The binder covers a mixed surface on its target: a greasy strand patch ringed by positively charged side chains, with a polar strand edge to one side. The target is ComGD, a competence protein from Carnobacteriaceae; proteins of this family help bacteria take up DNA. The binder is a nanobody. Everything here is computed, not measured: the complexes are model-generated, and the effects on binding are predictions drawn from those modelled interfaces.

Target sequence: MIITFLFVIGIQFQKSALQDMTCQLFFEAFQEKLLYAQHQSIVTHQDSIVTVNMKTHEVYTNLALDKSLKVPRVLSGMTHAYCFSKDTGTLKRYDTFTSYTETYTYILHVQFGRGVCYLEKIKRY
Starting binder sequence: QVQLQESGGGLVQAGGSLRLSCAVSGITVEDYPMYWYRQAPGKQRELVAIIITDDDKIYADSAKGRFTISRDNTKNTVYLQMDNLKPEDTAVYYCNAPSKGRAYWGQGTQVTVSS

The two are predicted to dock like this:
Amino acid sequence: MIITFLFVIGIQFQKSALQDMTCQLFFEAFQEKLLYAQHQSIVTHQDSIVTVNMKTHEVYTNLALDKSLKVPRVLSGMTHAYCFSKDTGTLKRYDTFTSYTETYTYILHVQFGRGVCYLEKIKRY
Amino acid sequence: QVQLQESGGGLVQAGGSLRLSCAVSGITVEDYPMYWYRQAPGKQRELVAIIITDDDKIYADSAKGRFTISRDNTKNTVYLQMDNLKPEDTAVYYCNAPSKGRAYWGQGTQVTVSS
Repeated sequence: MIITFLFVIGIQFQKSALQDMTCQLFFEAFQEKLLYAQHQSIVTHQDSIVTVNMKTHEVYTNLALDKSLKVPRVLSGMTHAYCFSKDTGTLKRYDTFTSYTETYTYILHVQFGRGVCYLEKIKRY
Repeated sequence: QVQLQESGGGLVQAGGSLRLSCAVSGITVEDYPMYWYRQAPGKQRELVAIIITDDDKIYADSAKGRFTISRDNTKNTVYLQMDNLKPEDTAVYYCNAPSKGRAYWGQGTQVTVSS
């Protein structure tokens, strides 16, 4: 009975850690896509738009060469878009992207200027 | 198959107003951010407005304060209300529903603003 209880707790802890690692890899890829879009707005002289669609779980852009990026199914949140102004690469507005799993809230902060980002992870209770 | 049909363009005097409509089939406008673009003769197509949700919208600097993007989810239609129009707003206006691997465009509607 005690061994079975500890085994179940261990399985739940491993599941949570795997979900968190999957989400962090996604946010790394998403930040790379934001930086690419920012650069493209400067060199192509067109606004670049990156959409994270939380209803379809896909990230897509208005860029000519756009590699597929899928949002992990375990992430919940609202659909969001980033628009980088042509020539300057500045965001048209400041915004954060908040998403969450059963265990964590993930807040992606996009810093003023060249689209430098950092991910804040907050444990949920 | 996704189809978009713009309407509501025309000739209007400076300071006037027009309401553009984009009837959409093949996708549900509530599930996708929707876009208005415009293209003046000899210029690149430029973004005018994005509707992400009814309460989350982004406008180009040239459109802020004068244009309003909206949608009617029951009619699967996106709108662009254009007020205080200026001659530099003269262009073909397009609605757009970009998705992975394919952007969907309508045929456009001409807006001409006379001085």

Residues are numbered sequentially along each chain, not by an antibody scheme. On the target, I49, T51, T79, A81 and C83 form the central patch, K55, K86, K92 and R93 supply positive charge, and E58, Y60 and T61 line the edge. In the starting binder, CDR1 and CDR2 cover the patch, D31 pairs with target K55, D56 pairs with target R93, and CDR3 reaches E58.

## Candidate 1: P33L + Y35R + S99G

Two mutations fall in CDR1 and one in CDR3. Binder P33 packs against target T51 and T79, Y35 packs on I49 and hydrogen-bonds to T51, and S99 only grazes Y60. P33L + Y35R + S99G in the binder is expected to lower affinity for the target by a large margin, so the starting design remains the current lead. The model finds no dependable placement, so new contacts can't be read. Arginine probably suits the greasy surface at I49 poorly.

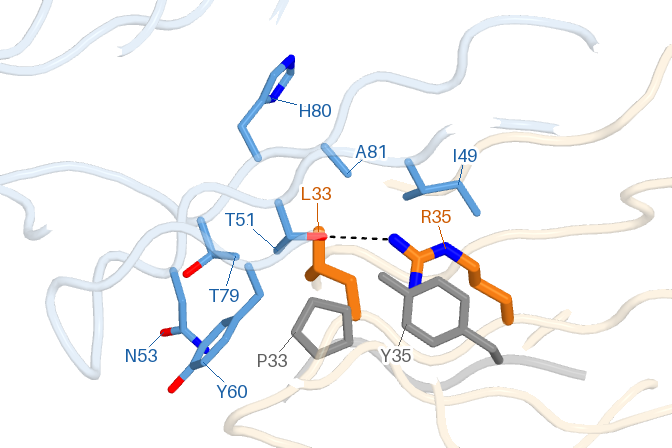
P33L and Y35R, with the old side chains gray, the new ones orange and target residues I49, T51, N53, Y60, T79, H80 and A81 blue. Each close-up shows one of several predicted models, with close polar atoms joined by dashes; the description keeps to bonds found in a majority of the models.

## Candidate 2: Y32H + Y35F + K100R

In CDR1, Y32 packs on target T56 and Y35 touches I49 and T51. In CDR3, K100 packs on E58 and S68 and hydrogen-bonds to S68. Status of Y32H + Y35F + K100R: predicted affinity improves over the starting design, and all three mutations carry forward into the current lead. F35 keeps I49 but loses the hydrogen bond, while H32 and R100 make only light contact near Y60. P33 gains packing on A81. With contacts both won and lost, the reason for the gain stays unclear.

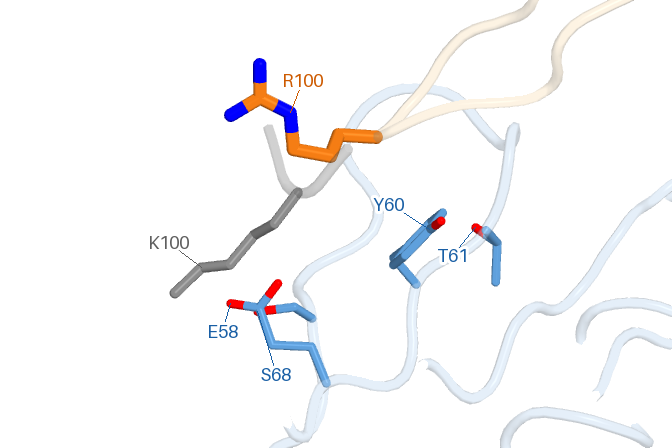
K100R in CDR3, with target residues E58, Y60, T61 and S68.

## Candidate 3: P33N + D56R + I58F

P33 in CDR1 packs on target T51 and A81. In CDR2, D56 forms a salt bridge with R93 and a hydrogen bond to H80, and I58 packs on R93. The P33N + D56R + I58F variant is predicted to bind the target much worse, and the current lead stands. Again no trustworthy pose emerges. D56R swaps an attraction to R93 for a likely repulsion, though the three mutations can't be separated.

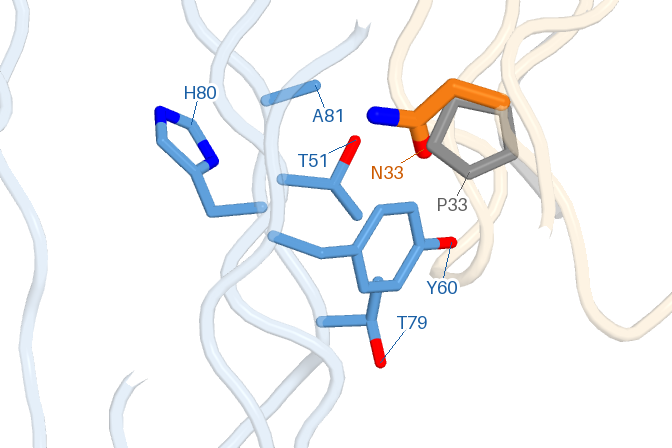
P33N laid onto the earlier design's pose, with target residues T51, Y60, T79, H80 and A81.

## Candidate 4: K57F + G101V + R102A

K57 in CDR2 grazes target R93. In CDR3, G101 shares a backbone-to-backbone hydrogen bond with T61, and R102 lightly touches T61 and N62. Predicted binding affinity following K57F + G101V + R102A turns out about unchanged, and the current lead is kept. The binder shifts: F57 makes a backbone hydrogen bond to R93, V101 and A102 lose lasting contact, and L47 and I50 settle on I49. The new contacts may offset the lost ones.

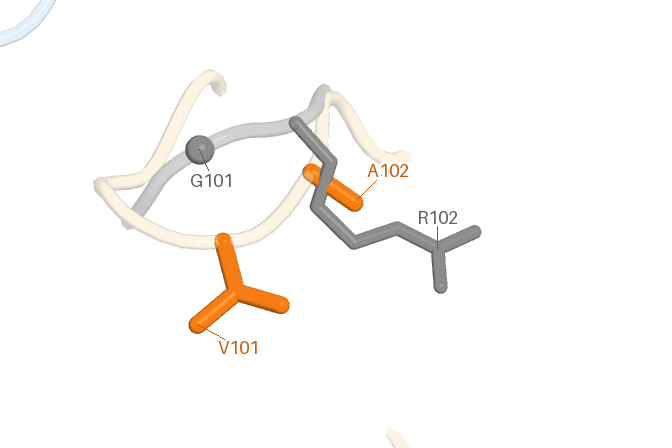
G101V and R102A, with the old binder laid onto the new pose and no target residue close enough to be drawn.

## Candidate 5: I50F + D56Y

Both mutations are in CDR2. I50 lies near target C83 with little contact, and D56 holds R93 by a salt bridge and H80 by a hydrogen bond. I50F + D56Y in the binder is expected to lower affinity for the target sharply, and the current lead stays. No reliable pose shows what the new side chains do. Tyrosine carries no negative charge to pair with R93, which probably contributes; the larger F50 may matter too.

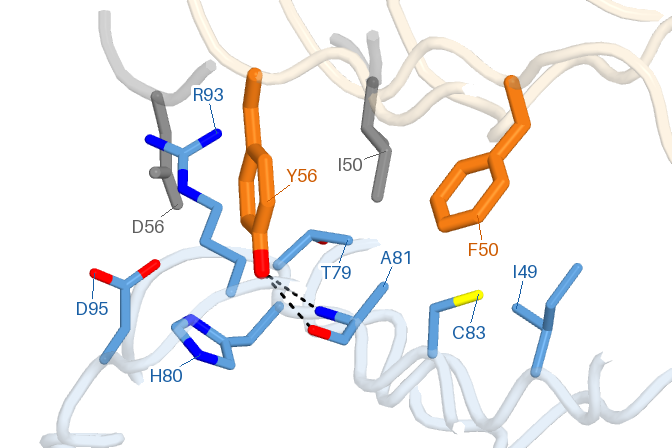
I50F and D56Y, with target residues I49, T79, H80, A81, C83, R93 and D95.

## Candidate 6: I52V + P98Y

I52 in CDR2 packs on target T79, H80 and A81, and P98 in CDR3 packs on I49. Status of I52V + P98Y: predicted affinity improves greatly over the current lead, and both mutations carry forward into a new one. V52 keeps only T79. Y98 packs on Y60 and T61, and its side chain hydrogen-bonds to the backbone of T61. As the binder shifts, L47 and I50 pack on I49. Tyrosine's aromatic ring and polar group plausibly suit this edge, but the pair was not tested apart.

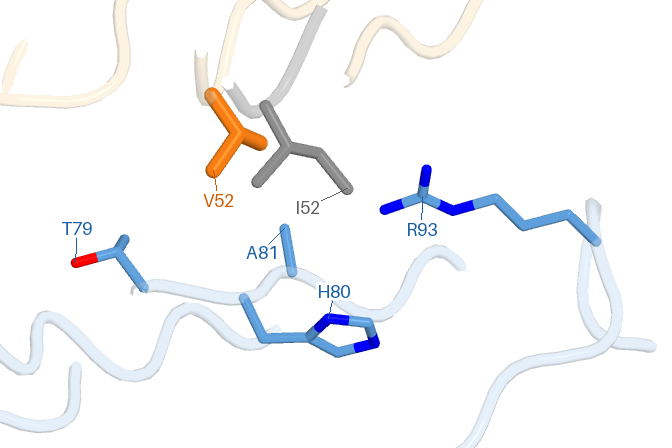
I52V in CDR2, with target residues T79, H80, A81 and R93.

## Candidate 7: D31Q + Y98K

D31 in CDR1 forms a salt bridge with target K55, packs on it, and makes a backbone hydrogen bond to N53. Y98 in CDR3 packs on Y60 and T61 and bonds to the T61 backbone. The D31Q + Y98K variant is predicted to bind the target far worse, and the current lead stands. Q31 keeps everything but the salt bridge, and K98 retains the contacts of Y98. The lost charge pair is one likely cause; the missing aromatic ring may be another.

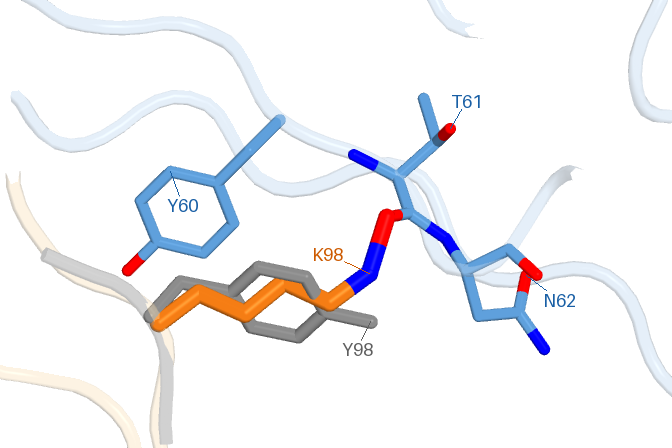
Y98K in CDR3, with target residues Y60, T61 and N62.

## Candidate 8: I58E + Y98T

I58 in CDR2 packs on target C83, K92 and R93, while Y98 holds Y60 and T61 as before. Predicted binding affinity following I58E + Y98T turns out much lower, and the current lead is unchanged. The model gives no firm placement for either new residue. Threonine is smaller than tyrosine and lacks its ring, so it probably covers Y60 less well. The share owed to E58 in the binder is unknown.

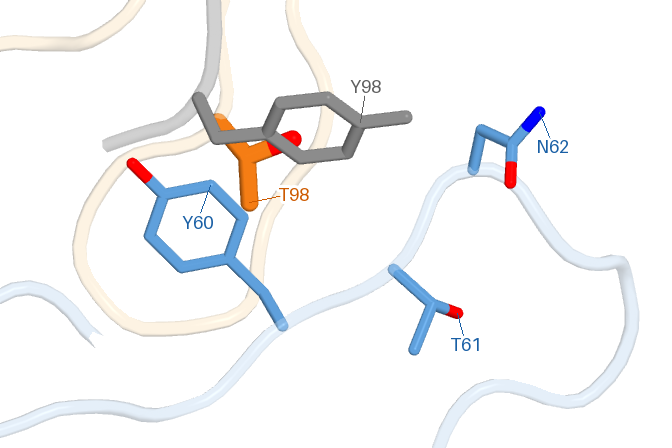
Y98T in CDR3, with target residues Y60, T61 and N62.

## Candidate 9: D31T + I58V + G101A

D31 makes its salt bridge with target K55, I58 packs on C83, K92 and R93, and G101 lightly touches E58. D31T + I58V + G101A in the binder is expected to lower affinity for the target substantially, leaving the current lead in place. T31 keeps the backbone hydrogen bond to N53 and the packing on K55 but not the salt bridge. V58 no longer packs on C83, and A101 adds a light touch on Y60. Loss of the charge pair likely hurts, though the smaller V58 may share the blame.

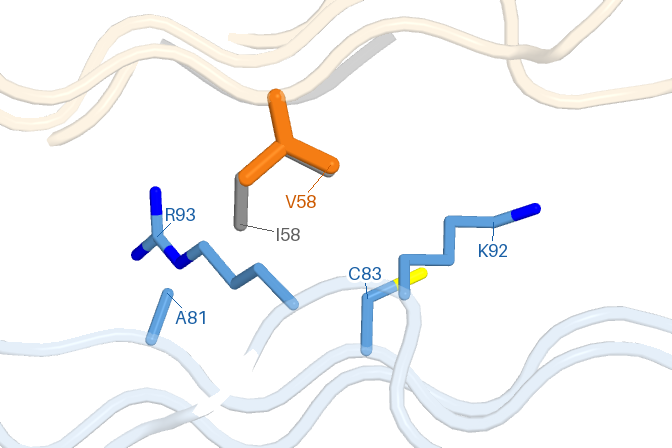
I58V in CDR2, with target residues A81, C83, K92 and R93.

## Candidate 10: V52L + R102T

V52 in CDR2 packs on target T79; R102 in CDR3 has no lasting contact. Status of V52L + R102T: predicted affinity diminishes versus the current lead, which is retained. L52 reaches H80 as well as T79, and T53 gains contacts with K55 and T79, but D31 stops packing on K55 and F35 on I49. The bulkier leucine may disturb its neighbors, while T102 still touches nothing steadily.

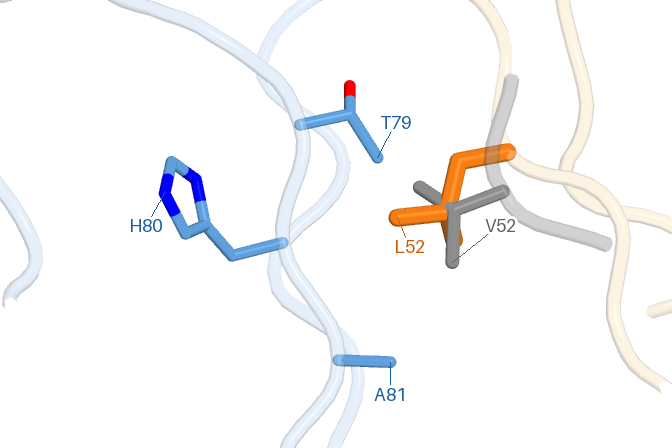
V52L in CDR2, with target residues T79, H80 and A81.

## Candidate 11: H32T + V52N + R100H

H32 in CDR1 lies lightly against target N53 and T56, V52 packs on T79, and R100 in CDR3 makes a backbone hydrogen bond to E58. The H32T + V52N + R100H variant is predicted to bind the target far worse, and the current lead stays. No reliable contacts can be read from the model. Asparagine is polar where valine offered a greasy surface, a plausible but unisolated cause.

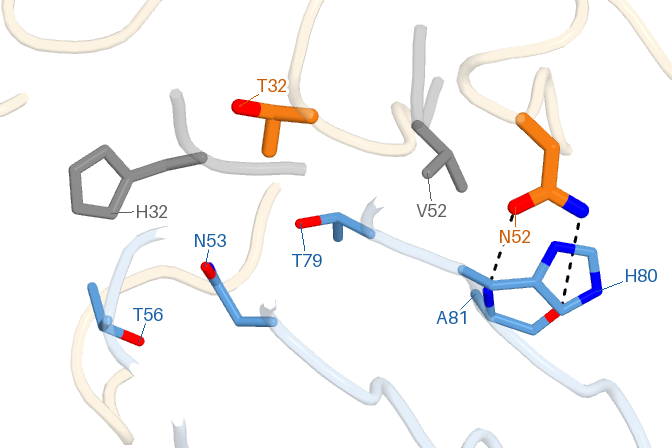
H32T and V52N, with target residues N53, T56, T79, H80 and A81.

## Candidate 12: P33L + Y98K

P33 packs on target T51 and T79, and Y98 holds Y60 and T61. Predicted binding affinity following P33L + Y98K turns out much lower, so neither mutation is carried forward. L33 adds packing on N53. K98 keeps Y60 and the hydrogen bond to the T61 backbone but no longer packs on T61. Lysine's lack of an aromatic ring probably costs something here, although L33 may contribute.

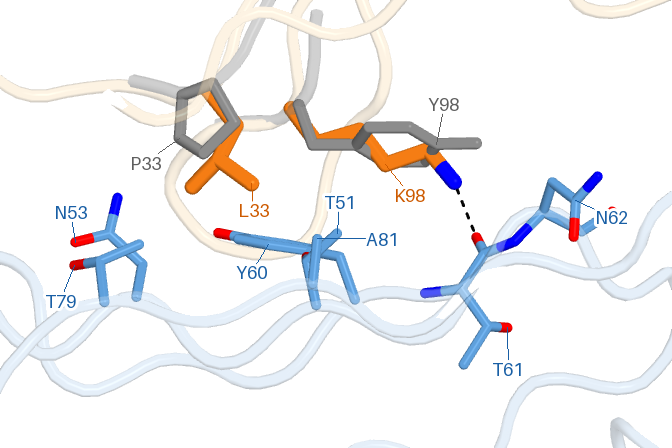
P33L and Y98K, with target residues T51, N53, Y60, T61, N62, T79 and A81.

## Candidate 13: F35Y + T53D

F35 in CDR1 packs on target I49 and Y60, and T53 in CDR2 has no steady contact. F35Y + T53D in the binder is expected to raise affinity for the target, and both mutations carry forward into a new current lead. Y35 keeps its packing and regains the hydrogen bond to T51, D53 comes lightly against M78, and I58 adds A81. The recovered hydrogen bond is a likely reason, though D53 could also help.

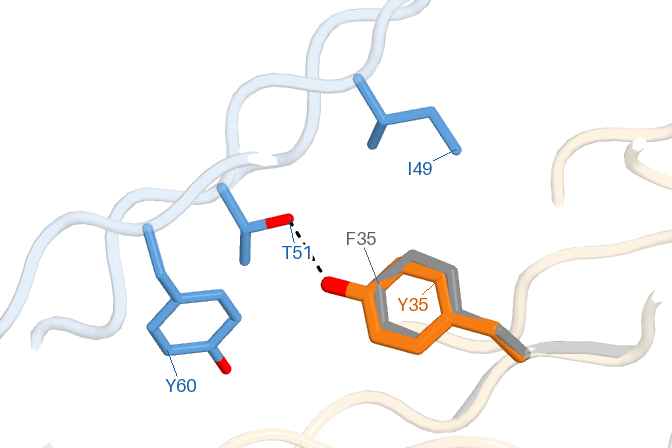
F35Y in CDR1, with target residues I49, T51 and Y60.

## Candidate 14: Y98P + R100K

Y98 packs on target Y60 and T61 and bonds to the T61 backbone, while R100 makes a backbone hydrogen bond to E58. Status of Y98P + R100K: predicted affinity falls far below the current lead, which is kept. P98 has no steady contact, K100 packs on E58 without the backbone bond, and H32 loses T56. Proline lacks tyrosine's aromatic ring and polar group, which probably accounts for part of the drop.

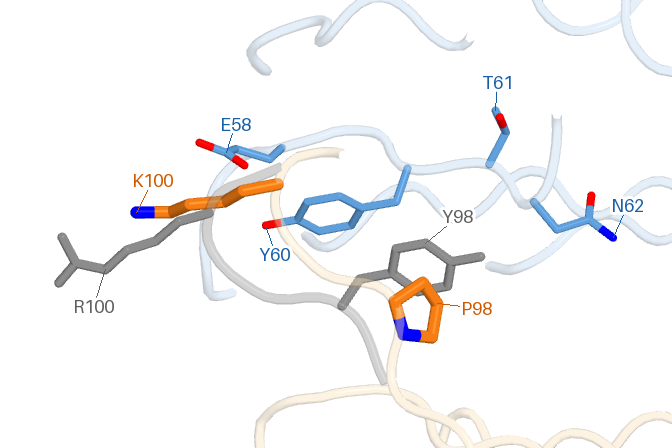
Y98P and R100K, with target residues E58, Y60, T61 and N62.

## Candidate 15: E30D + Y98R

E30 in CDR1 makes a backbone hydrogen bond to target K55, and Y98 makes its usual contacts with Y60 and T61. The E30D + Y98R variant is predicted to bind the target worse, and the current lead stands. D30 adds a salt bridge with K55, and R98 retains the contacts of Y98, so the contacts don't explain the loss. Swapping an aromatic side chain for a charged one may still be unfavorable.

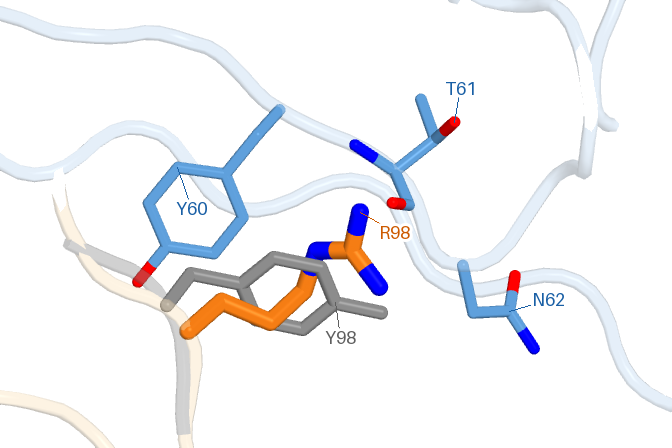
Y98R in CDR3, with target residues Y60, T61 and N62.

## Candidate 16: V29I + R100G

V29 in CDR1 has no steady target contact, and R100 makes a backbone hydrogen bond to target E58. Predicted binding affinity following V29I + R100G turns out about unchanged, and the current lead is kept. I29 still touches nothing steadily, and G100 keeps the bond to E58. That bond comes from the backbone, so it likely doesn't need the arginine side chain.

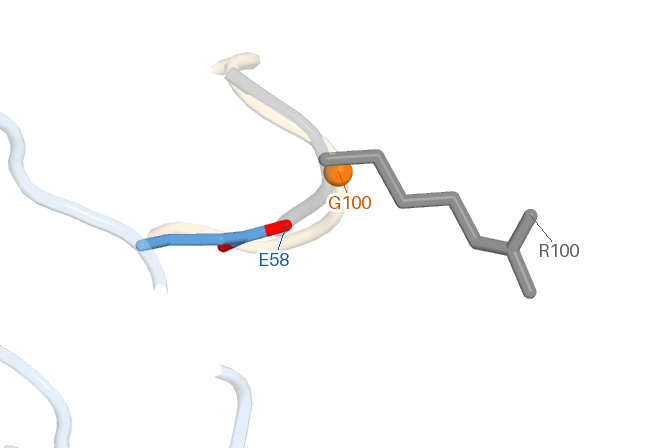
R100G in CDR3, with target residue E58.

## The overall best

The best design is the lead set by F35Y + T53D. It differs from the start by Y32H, I52V, T53D, P98Y and K100R, with Y35 back to its original identity, and its predicted affinity is far higher than the starting design's.

Final binder sequence: QVQLQESGGGLVQAGGSLRLSCAVSGITVEDHPMYWYRQAPGKQRELVAIIVDDDDKIYADSAKGRFTISRDNTKNTVYLQMDNLKPEDTAVYYCNAYSRGRAYWGQGTQVTVSS

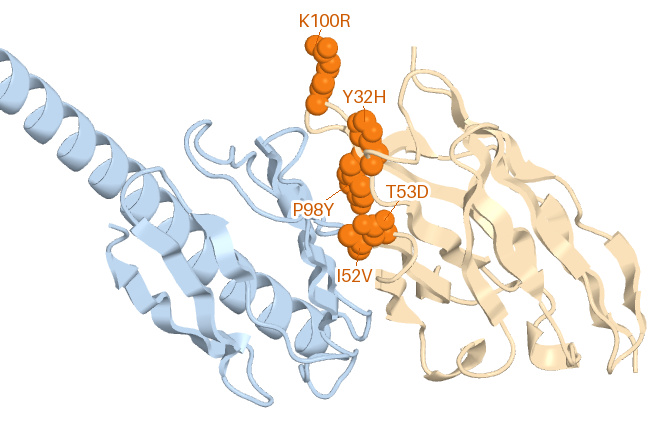
The whole final complex, with the target pale blue, the binder pale orange and the side chains that differ from the start as orange spheres.

## What this target wants from a binder

The predictions favor an aromatic, hydrogen-bonding side chain at binder position 98, against target Y60 and T61. Tyrosine arrives there with the largest gain, and lysine, threonine, proline and arginine all accompany losses, though always beside another mutation.

They also favor acids facing the target's positive charges: D31 toward K55 and D56 toward R93. Every replacement tried at either position comes with a large predicted loss, again never alone.

Over the central patch, compact greasy residues look best. P33 and I58 are worth keeping, and valine at 52 sits in the best design while leucine and asparagine accompany losses. Position 35 wants an aromatic ring: phenylalanine and tyrosine both appear in leads, and tyrosine adds a bond to T51. Arginine there is best avoided.

Position 100 is more forgiving, since glycine is tolerated when Y98 stays in place. Because most mutations were tested in groups, these are leanings, not proven rules.